# Design review: a minibinder for glutamyl-tRNA amidotransferase

The target is bacterial glutamyl-tRNA amidotransferase.

Target sequence: MKAAMKGGDRPTVSALRLLLSAVHYEEIKQRGELSADEILRTIATLCKQRQEAIEYFSKGGRADLLRQEEAELAALRRFLPEALGEEEVRALIRGSIEEVGAKGLQDLGSVMKRLMPKVAGRSEGKRVSELVKEMLRGA

Starting binder sequence: SDDIEEEYFQEGKRFLRKIAREAKEKSRDPSLSAAERRRAVEQALPLIELLIEILSQYAREQGREDEFRRFLRSLQ

Co-folded model of the target and the binder:
């Protein structure tokens, strides 16, 4: 019985345990249940932490720890919706720029505040931020 | 231990119920646009599907398929 879970999807079961622990911690901190959007953001944060550890262990030559982090990252990504295509992201950015009435880079923070819930878990925040800057400059 | 694995199974079911309920609620919310309602379902569905996969495998291993099937019905 345990062998089937262990042999078939050990990184995925480990990722679920990590996610449930992180959600529990956040719920205690905010004294309330997380919404679905907040859970997706928690998953994205766990993924970012794994990416940072991968970079760190890559430089340190710890291949064993690197493989562990890569496996956990891959498993966590299975919980996220399919990534948005570039045109989908750009359409969401255009919509958020219009909603805010943004005119230039001084409005970046306001645009990002409106946009980030719409892309959470489906696109990388740094990449999204760079696209918004590009689109505000071109306006 | 078996107590720890059972705890994760119960926590997983609670989590699945929460996500399914919220997605269902948003999908019917008249104050949301059609695109917003669709997006809520799209964001939740991969998490729901993977949780069902993991939890049903556990239930199968424990001979509790009927119990888990009844739980899934309760989410509708």
């Amino acid at each position: 019985m345990k062998a089937a879970m262990k042999g078939g999807d050990r990184p995925t079961v480990s990722a679920l345990r990590l996610l449930l622990s992180a959600v529990h911690y956040e719920e205690i901190k905010q004294r309330g249940e997380l919404s679905a959007d907040e859970i997706l953001r928690t998953i994205a944060t766990l993924c970012k932490q794994r990416q940072e550890a991968i970079e760190y262990f890559s430089k340190g030559g710890r291949a064993d720890l690197l493989r562990q982090e890569e496996a956990e990252l891959a498993a966590l990504r299975r919980f996220l919706p399919e990534a948005l295509g570039e045109e989908e992201v750009r359409a969401l950015i255009r919509g958020s720029i219009e909603e805010v009435g943004a005119k230039g880079l001084q409005d970046l923070g306001s645009v990002m505040k409106r946009l980030m819930p719409k892309v959470a878990g489906r696109s990388e925040g740094k990449r999204v931020s760079e696209l918004v800057k590009e689109m505000l400059r071109g306006a | 231990s078996d107590d720890i694995e059972e705890e994760y199974f119960q926590e997983g079911k609670r989590f699945l119920r929460k996500i399914a309920r919220e997605a269902k609620e948003k999908s019917r919310d008249p104050s949301l646009s059609a695109a917003e309602r669709r997006r809520a379902v799209e964001q939740a569905l991969p998490l729901i599907e993977l949780l069902i996969e993991i939890l049903s495998q556990y239930a199968r291993e424990q001979g509790r398929e009927d119990e888990f099937r009844r739980f899934l019905r309760s989410l509708q």

Every structure and every effect on binding described here is a computational prediction, not a measurement.

## 1. Binder position 61

Against the parent sequence, meaning the best design so far, the glutamate 61 to aspartate variant ties on predicted affinity. Both acidic side chains only graze target Lys2 and Met5, so length probably matters little. The parent sequence stays.

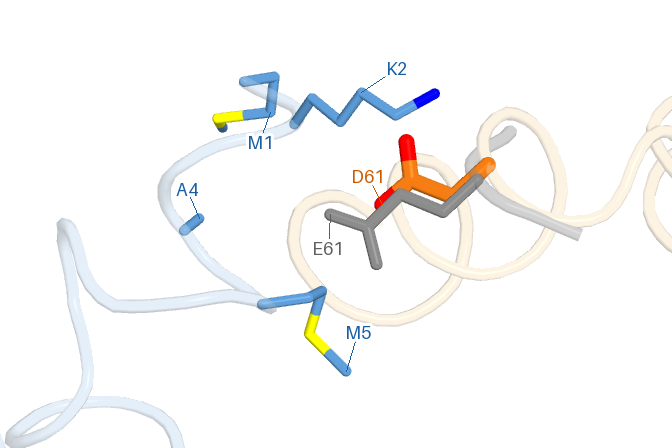
Glutamate 61 (gray) to aspartate (orange), with target Met1, Lys2, Ala4 and Met5 (blue). Dashes in these pictures mark polar contacts in a single prediction; the discussion ignores those that don't recur across predictions.

## 2. Binder positions 26 and 47

Changing lysine 26 and leucine 47 to phenylalanine is predicted to make the design bind far worse. In the parent sequence, Leu47 rests against target Phe79 and Lys26 brushes target Asp37. The variant cannot be placed reliably. A ring at 47 may crowd the interface, though either change could be responsible.

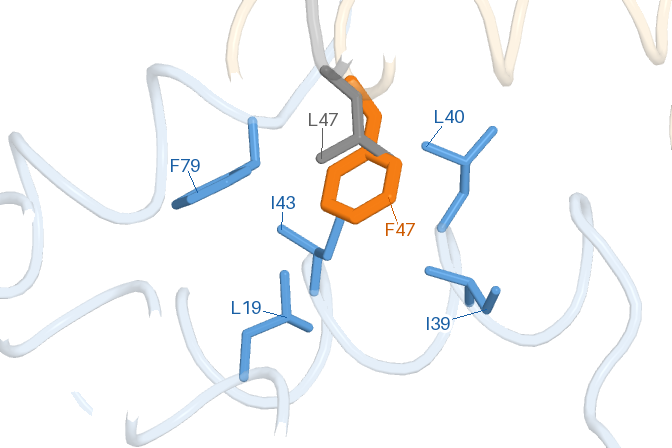
Leucine 47 to phenylalanine, with target Ile39, Leu40, Ile43 and Phe79.

## 3. Binder positions 15 and 61

Phenylalanine 15 to tyrosine with glutamate 61 to tryptophan impairs predicted binding. Binder Phe15 sits among target Leu19, Leu20, Val23 and Ile39, while position 61 is peripheral. Burying a hydroxyl in that nonpolar patch could be costly, but the variant's structure is too uncertain to tell.

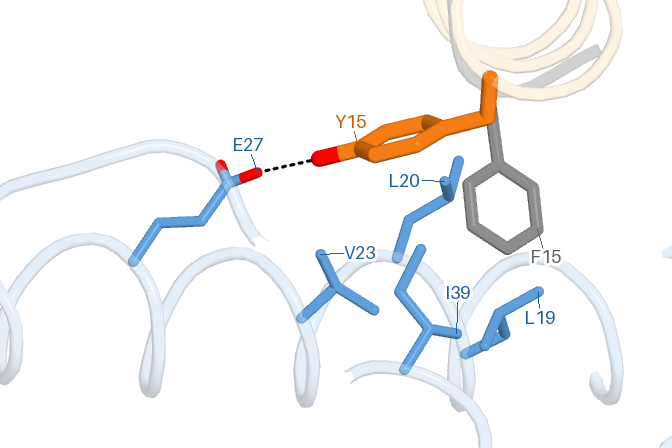
Phenylalanine 15 to tyrosine, with target Leu19, Leu20, Val23 and Ile39.

## 4. Binder position 43

The glutamine 43 to glutamate variant roughly matches the parent sequence on computed affinity and is not kept. Its contact moves from target Leu40 to Pro81, and binder Lys18 switches its salt bridge from target Glu27 to Glu33. These exchanges appear to balance.

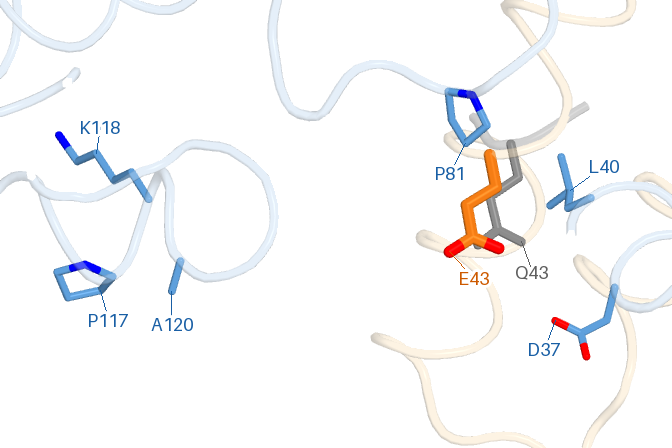
Glutamine 43 to glutamate, with target Leu40 and Pro81.

## 5. Binder positions 5 and 50

Glutamate 5 to aspartate with leucine 50 to aspartate is expected to make the design bind worse. Binder Glu5 hardly reaches the target, whereas binder Leu50 lies against target Arg78 and Phe79. No dependable complex emerges, but replacing that hydrophobic contact with a charge is the likelier cause.

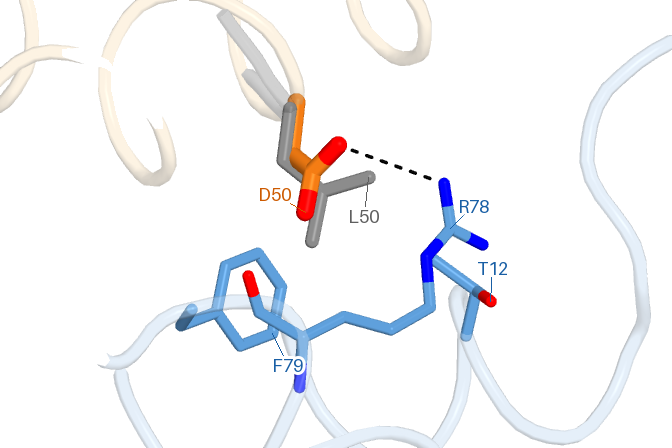
Leucine 50 to aspartate, with target Thr12, Arg78 and Phe79.

## 6. Binder positions 2 and 47

Aspartate 2 to isoleucine with leucine 47 to arginine severely impairs modelled binding. One change removes the acid that pairs with target Lys2, and the other puts a charge where leucine meets target Phe79. The variant's placement is uncertain, and both may contribute.

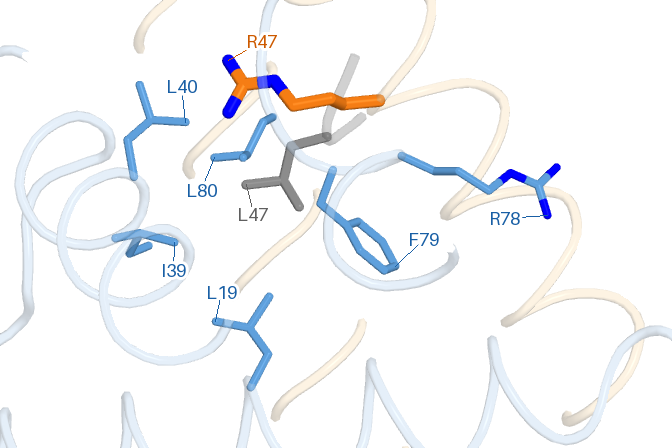
Leucine 47 to arginine, with target Ile39, Leu40 and Phe79.

## 7. Binder positions 18 and 51

The variant with lysine 18 to arginine and leucine 51 to tyrosine loses heavily on predicted affinity. In the parent sequence, Lys18 pairs with target Glu27 and Leu51 touches target Leu16. Arginine keeps the charge, so suspicion falls on the bulky tyrosine, though there is no reliable structure to confirm it.

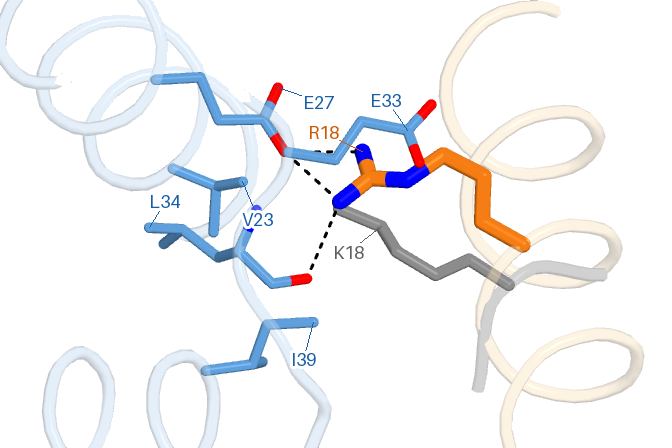
Lysine 18 to arginine, with target Glu27, Glu33 and Leu34.

## 8. Binder positions 4 and 15

Changing isoleucine 4 and phenylalanine 15 to leucine is predicted to make the design bind better. Position 4 has no consistent target contact either way. Binder Leu15 keeps target Leu19, Leu20 and Ile39 but releases Val23.

Binder Glu5 gains a salt bridge to target Arg17, and binder Lys18 trades its bridge to target Glu27 for one to Glu33 while reaching Leu34. The smaller residue at 15 may let the first helix settle, although neither change is tested alone. Both carry forward.

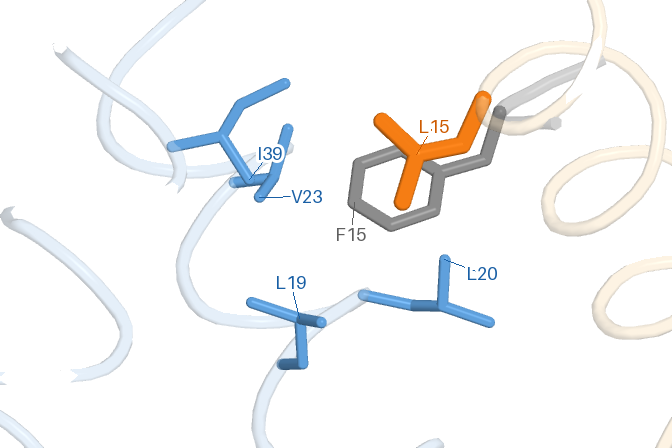
Phenylalanine 15 to leucine, with target Leu19, Leu20, Val23 and Ile39.

## 9. Binder position 51

Leucine 51 to tryptophan sharply impairs computed binding. Leucine only grazes target Leu16 in this parent sequence, whereas tryptophan presses against Leu16 and Phe79. However, binder Pro46 loses target Leu80, binder Ile54 loses target Thr12, and binder Glu11 nears the like charge of target Glu27. The large ring seems to gain contact at its neighbours' expense.

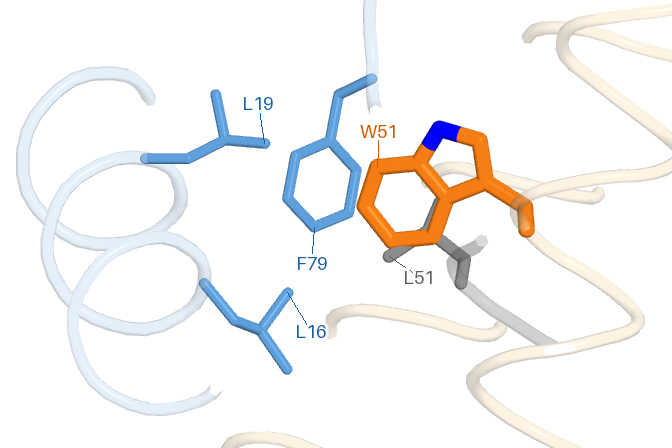
Leucine 51 to tryptophan, with target Leu16, Leu19 and Phe79.

## 10. Binder positions 18 and 22

The variant with lysine 18 to phenylalanine and glutamate 22 to histidine falls far behind the parent sequence on predicted affinity. Both new rings touch the target, but the salt bridge to target Glu33 disappears, as do hydrogen bonds to the target backbone at Leu34 and Ala36. Packing apparently cannot replace these polar contacts.

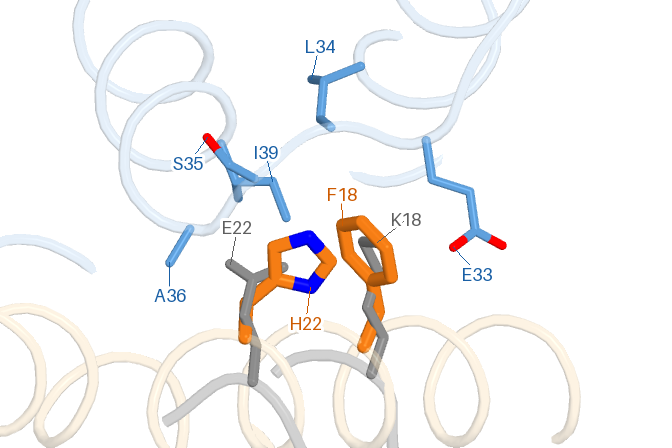
Lysine 18 to phenylalanine and glutamate 22 to histidine, with target Glu33, Leu34, Ser35 and Ala36.

## 11. Binder position 47

Leucine 47 to arginine, now alone, is expected to make the design bind far worse. Leucine lies against target Ile43 and Phe79, and the variant has no trustworthy bound arrangement. A long, charged side chain probably cannot be accommodated on this nonpolar surface, which could also explain variant 6.

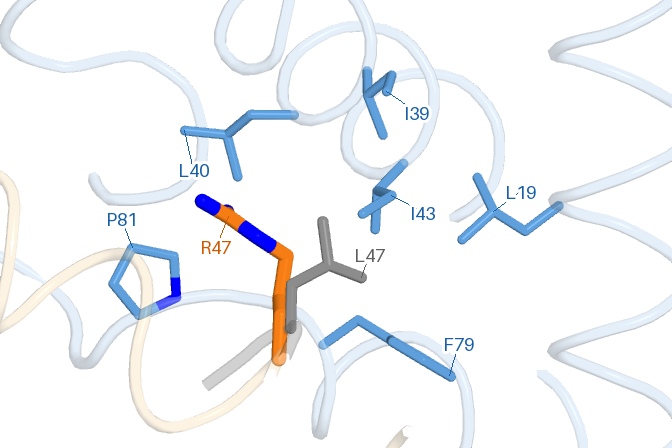
Leucine 47 to arginine, with target Leu40, Ile43 and Phe79.

## 12. Binder position 5

Glutamate 5 to threonine improves predicted binding and carries forward. Glutamate touches target Lys2 and pairs with target Arg17, while threonine makes no lasting contact. The contacts do not explain the gain, but that salt bridge appears dispensable.

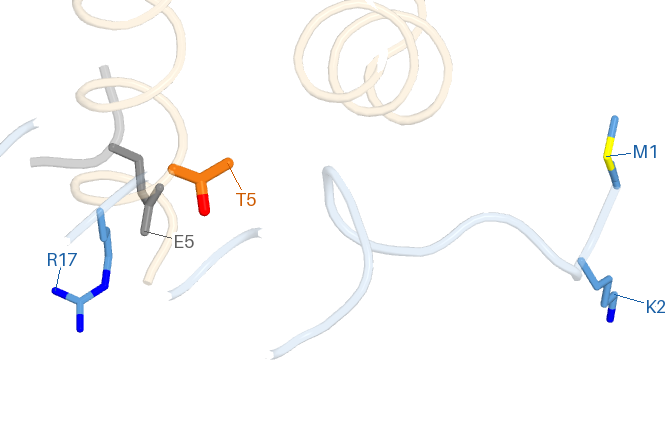
Glutamate 5 to threonine, with target Met1, Lys2 and Arg17.

## 13. Binder positions 19 and 51

The variant with isoleucine 19 to glutamate and leucine 51 to phenylalanine loses by a wide margin on modelled affinity. The original residues contact target Ile39 and Leu16, respectively. The new complex is uncertain, so a charge beside nonpolar Ile39 and excess bulk at binder position 51 both remain plausible causes.

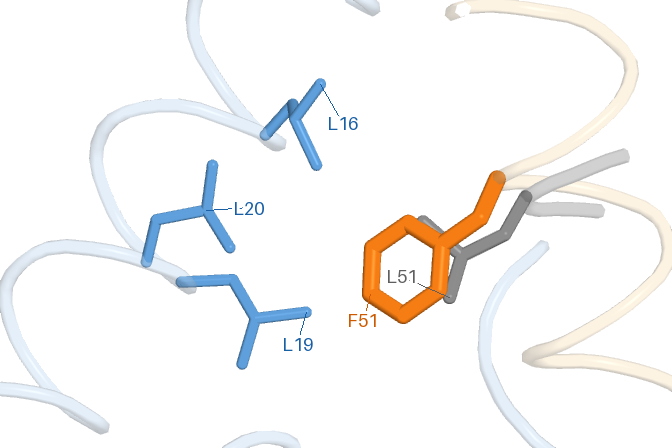
Leucine 51 to phenylalanine, with target Leu16, Leu19 and Leu20.

## 14. Binder positions 42 and 58

Glutamate 42 to aspartate with tyrosine 58 to leucine is predicted to make the design bind worse. Neither position engages the target much before or after, yet the binder shifts, suggesting an indirect effect. Binder Arg14 loses its salt bridge to target Glu27, binder Lys18 moves from target Glu33 to Glu27, and binder Leu47 leaves target Ile43.

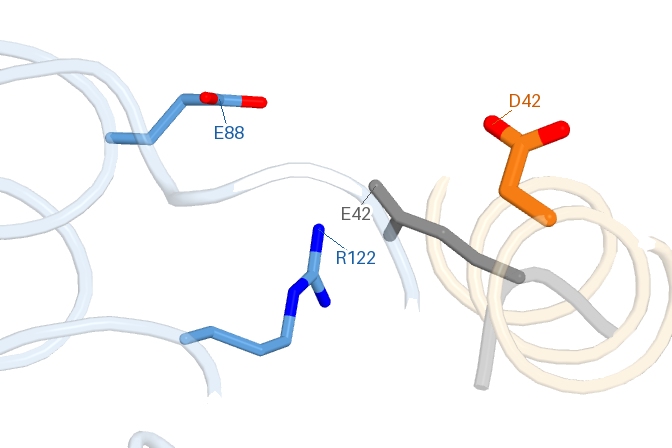
Glutamate 42 to aspartate, with target Glu88 and Arg122.

## 15. Binder positions 47 and 61

Leucine 47 to tyrosine with glutamate 61 to methionine greatly impairs computed binding. Tyrosine keeps target Ile43 and Phe79, adds Ile39 and Leu40, and hydrogen bonds to the Leu40 backbone. However, the backbone hydrogen bond with target Phe79 goes, as does packing between binder Glu22 and target Ala36. Position 61 remains peripheral, so bulk at 47 is the likelier cause.

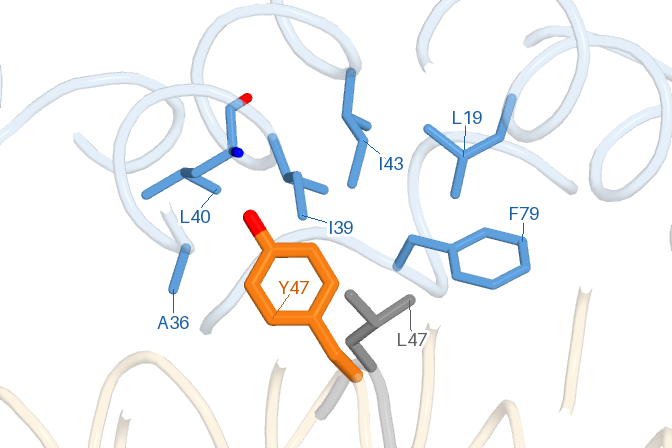
Leucine 47 to tyrosine, with target Ile39, Leu40, Ile43 and Phe79.

## 16. Binder positions 18 and 57

Against the parent sequence, the variant with lysine 18 to tyrosine and glutamine 57 to threonine loses heavily on predicted affinity. Tyrosine touches target Glu33 but cannot supply lysine's positive charge. Salt bridges from binder Arg14 and Lys26 to target Glu33 and Asp37 also vanish. Position 57 gives up only glancing contacts, which points to the disrupted charge network.

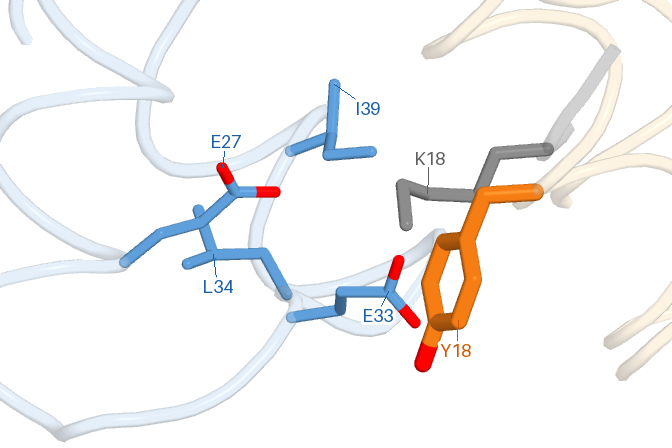
Lysine 18 to tyrosine, with target Glu27, Glu33 and Leu34.

## 17. Binder positions 12 and 47

Glycine 12 to methionine with leucine 47 to alanine is expected to make the design bind better. Glycine scarcely reaches target Leu20, whereas methionine lies across both Leu16 and Leu20. Alanine releases target Ile43 but keeps the packing and backbone hydrogen bond with target Phe79.

The binder shifts, and its Tyr8 gains a hydrogen bond to target Arg17. Binder Lys18 reaches target Ser35 and Ala36, while binder Ile54 leaves target Thr12 and Phe79. Adding bulk on one helix and trimming the other may improve the fit, but neither change can take sole credit. Both carry forward.

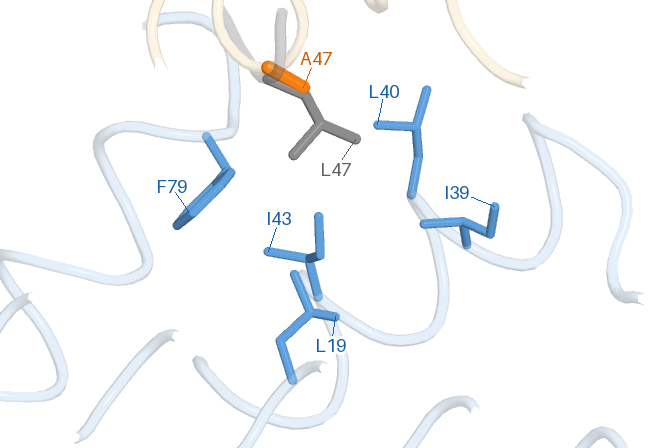
Leucine 47 to alanine, with target Leu40, Ile43 and Phe79.

## 18. Binder positions 14 and 57

Arginine 14 to tyrosine with glutamine 57 to valine impairs modelled binding. Arginine forms salt bridges with target Glu27 and Glu33, whereas tyrosine offers only packing and a hydrogen bond to Glu33. Binder Ile19 also loses target Ala36. Position 57 stays marginal, so the missing charge probably matters more.

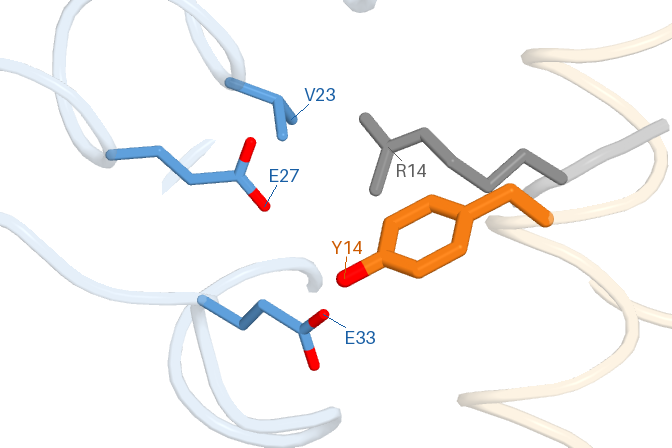
Arginine 14 to tyrosine, with target Val23, Glu27 and Glu33.

## 19. Binder positions 14 and 53

The variant with arginine 14 to proline and glutamate 53 to lysine trails the parent sequence on predicted affinity. Proline forfeits the salt bridges to target Glu27 and Glu33 and may distort the helix. Lysine touches target Phe79, but the pairing with target Arg78 is gone. The binder also shifts, and its Tyr8 loses the hydrogen bond to target Arg17. Either change could be responsible.

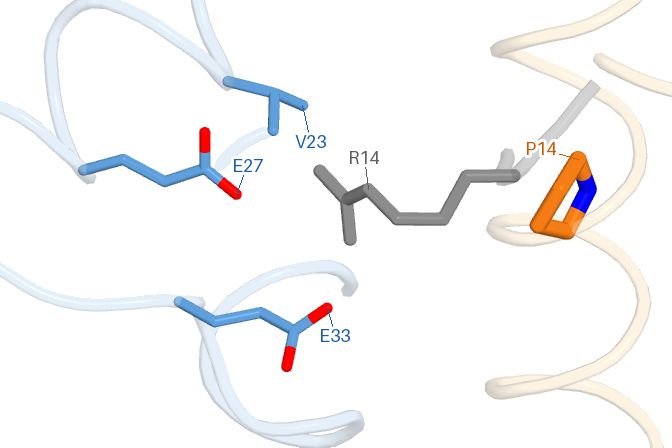
Arginine 14 to proline, with target Val23, Glu27 and Glu33.

## What the predictions favor

Variant 17 is the best overall and is predicted to bind far better than the starting design. It carries isoleucine 4 to leucine, glutamate 5 to threonine, glycine 12 to methionine, phenylalanine 15 to leucine and leucine 47 to alanine.

Final binder sequence: SDDLTEEYFQEMKRLLRKIAREAKEKSRDPSLSAAERRRAVEQALPAIELLIEILSQYAREQGREDEFRRFLRSLQ

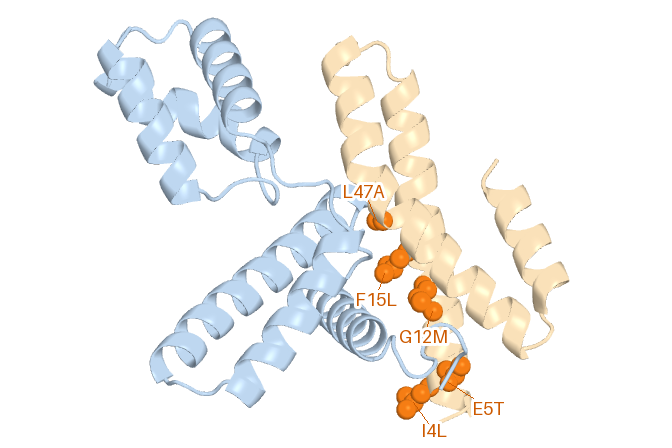
The final complex, with the target pale blue, the binder pale orange and side chains that differ from the start as orange spheres.

The predictions favor a hydrophobic centre of small to medium side chains. On the binder's first helix, Met12, Leu15 and Ile19 cover target Leu16, Leu20, Ala36 and Ile39. On its second, Pro46, Ala47, Leu50 and Leu51 meet the target from Arg78 to Pro81, and binder Ile54 touches target Leu16.

Around that centre, they favor complementary polar groups: positive binder Arg14 and Lys18 facing target Glu27 and Glu33, binder Lys26 facing target Asp37, and negative binder Glu53 facing target Arg78. Binder Tyr8 and Glu22 supply hydrogen bonds to target Arg17 and the Ala36 backbone.

They disfavor aromatic rings at binder positions 47 and 51, arginine at 47, acids at 19 and 50, and loss of positive charge at 14 or 18. Of these, only arginine at 47 and tryptophan at 51 are tested alone, so the rest are inferences from paired changes. Added bulk appears useful only where it leaves the surrounding polar contacts in place.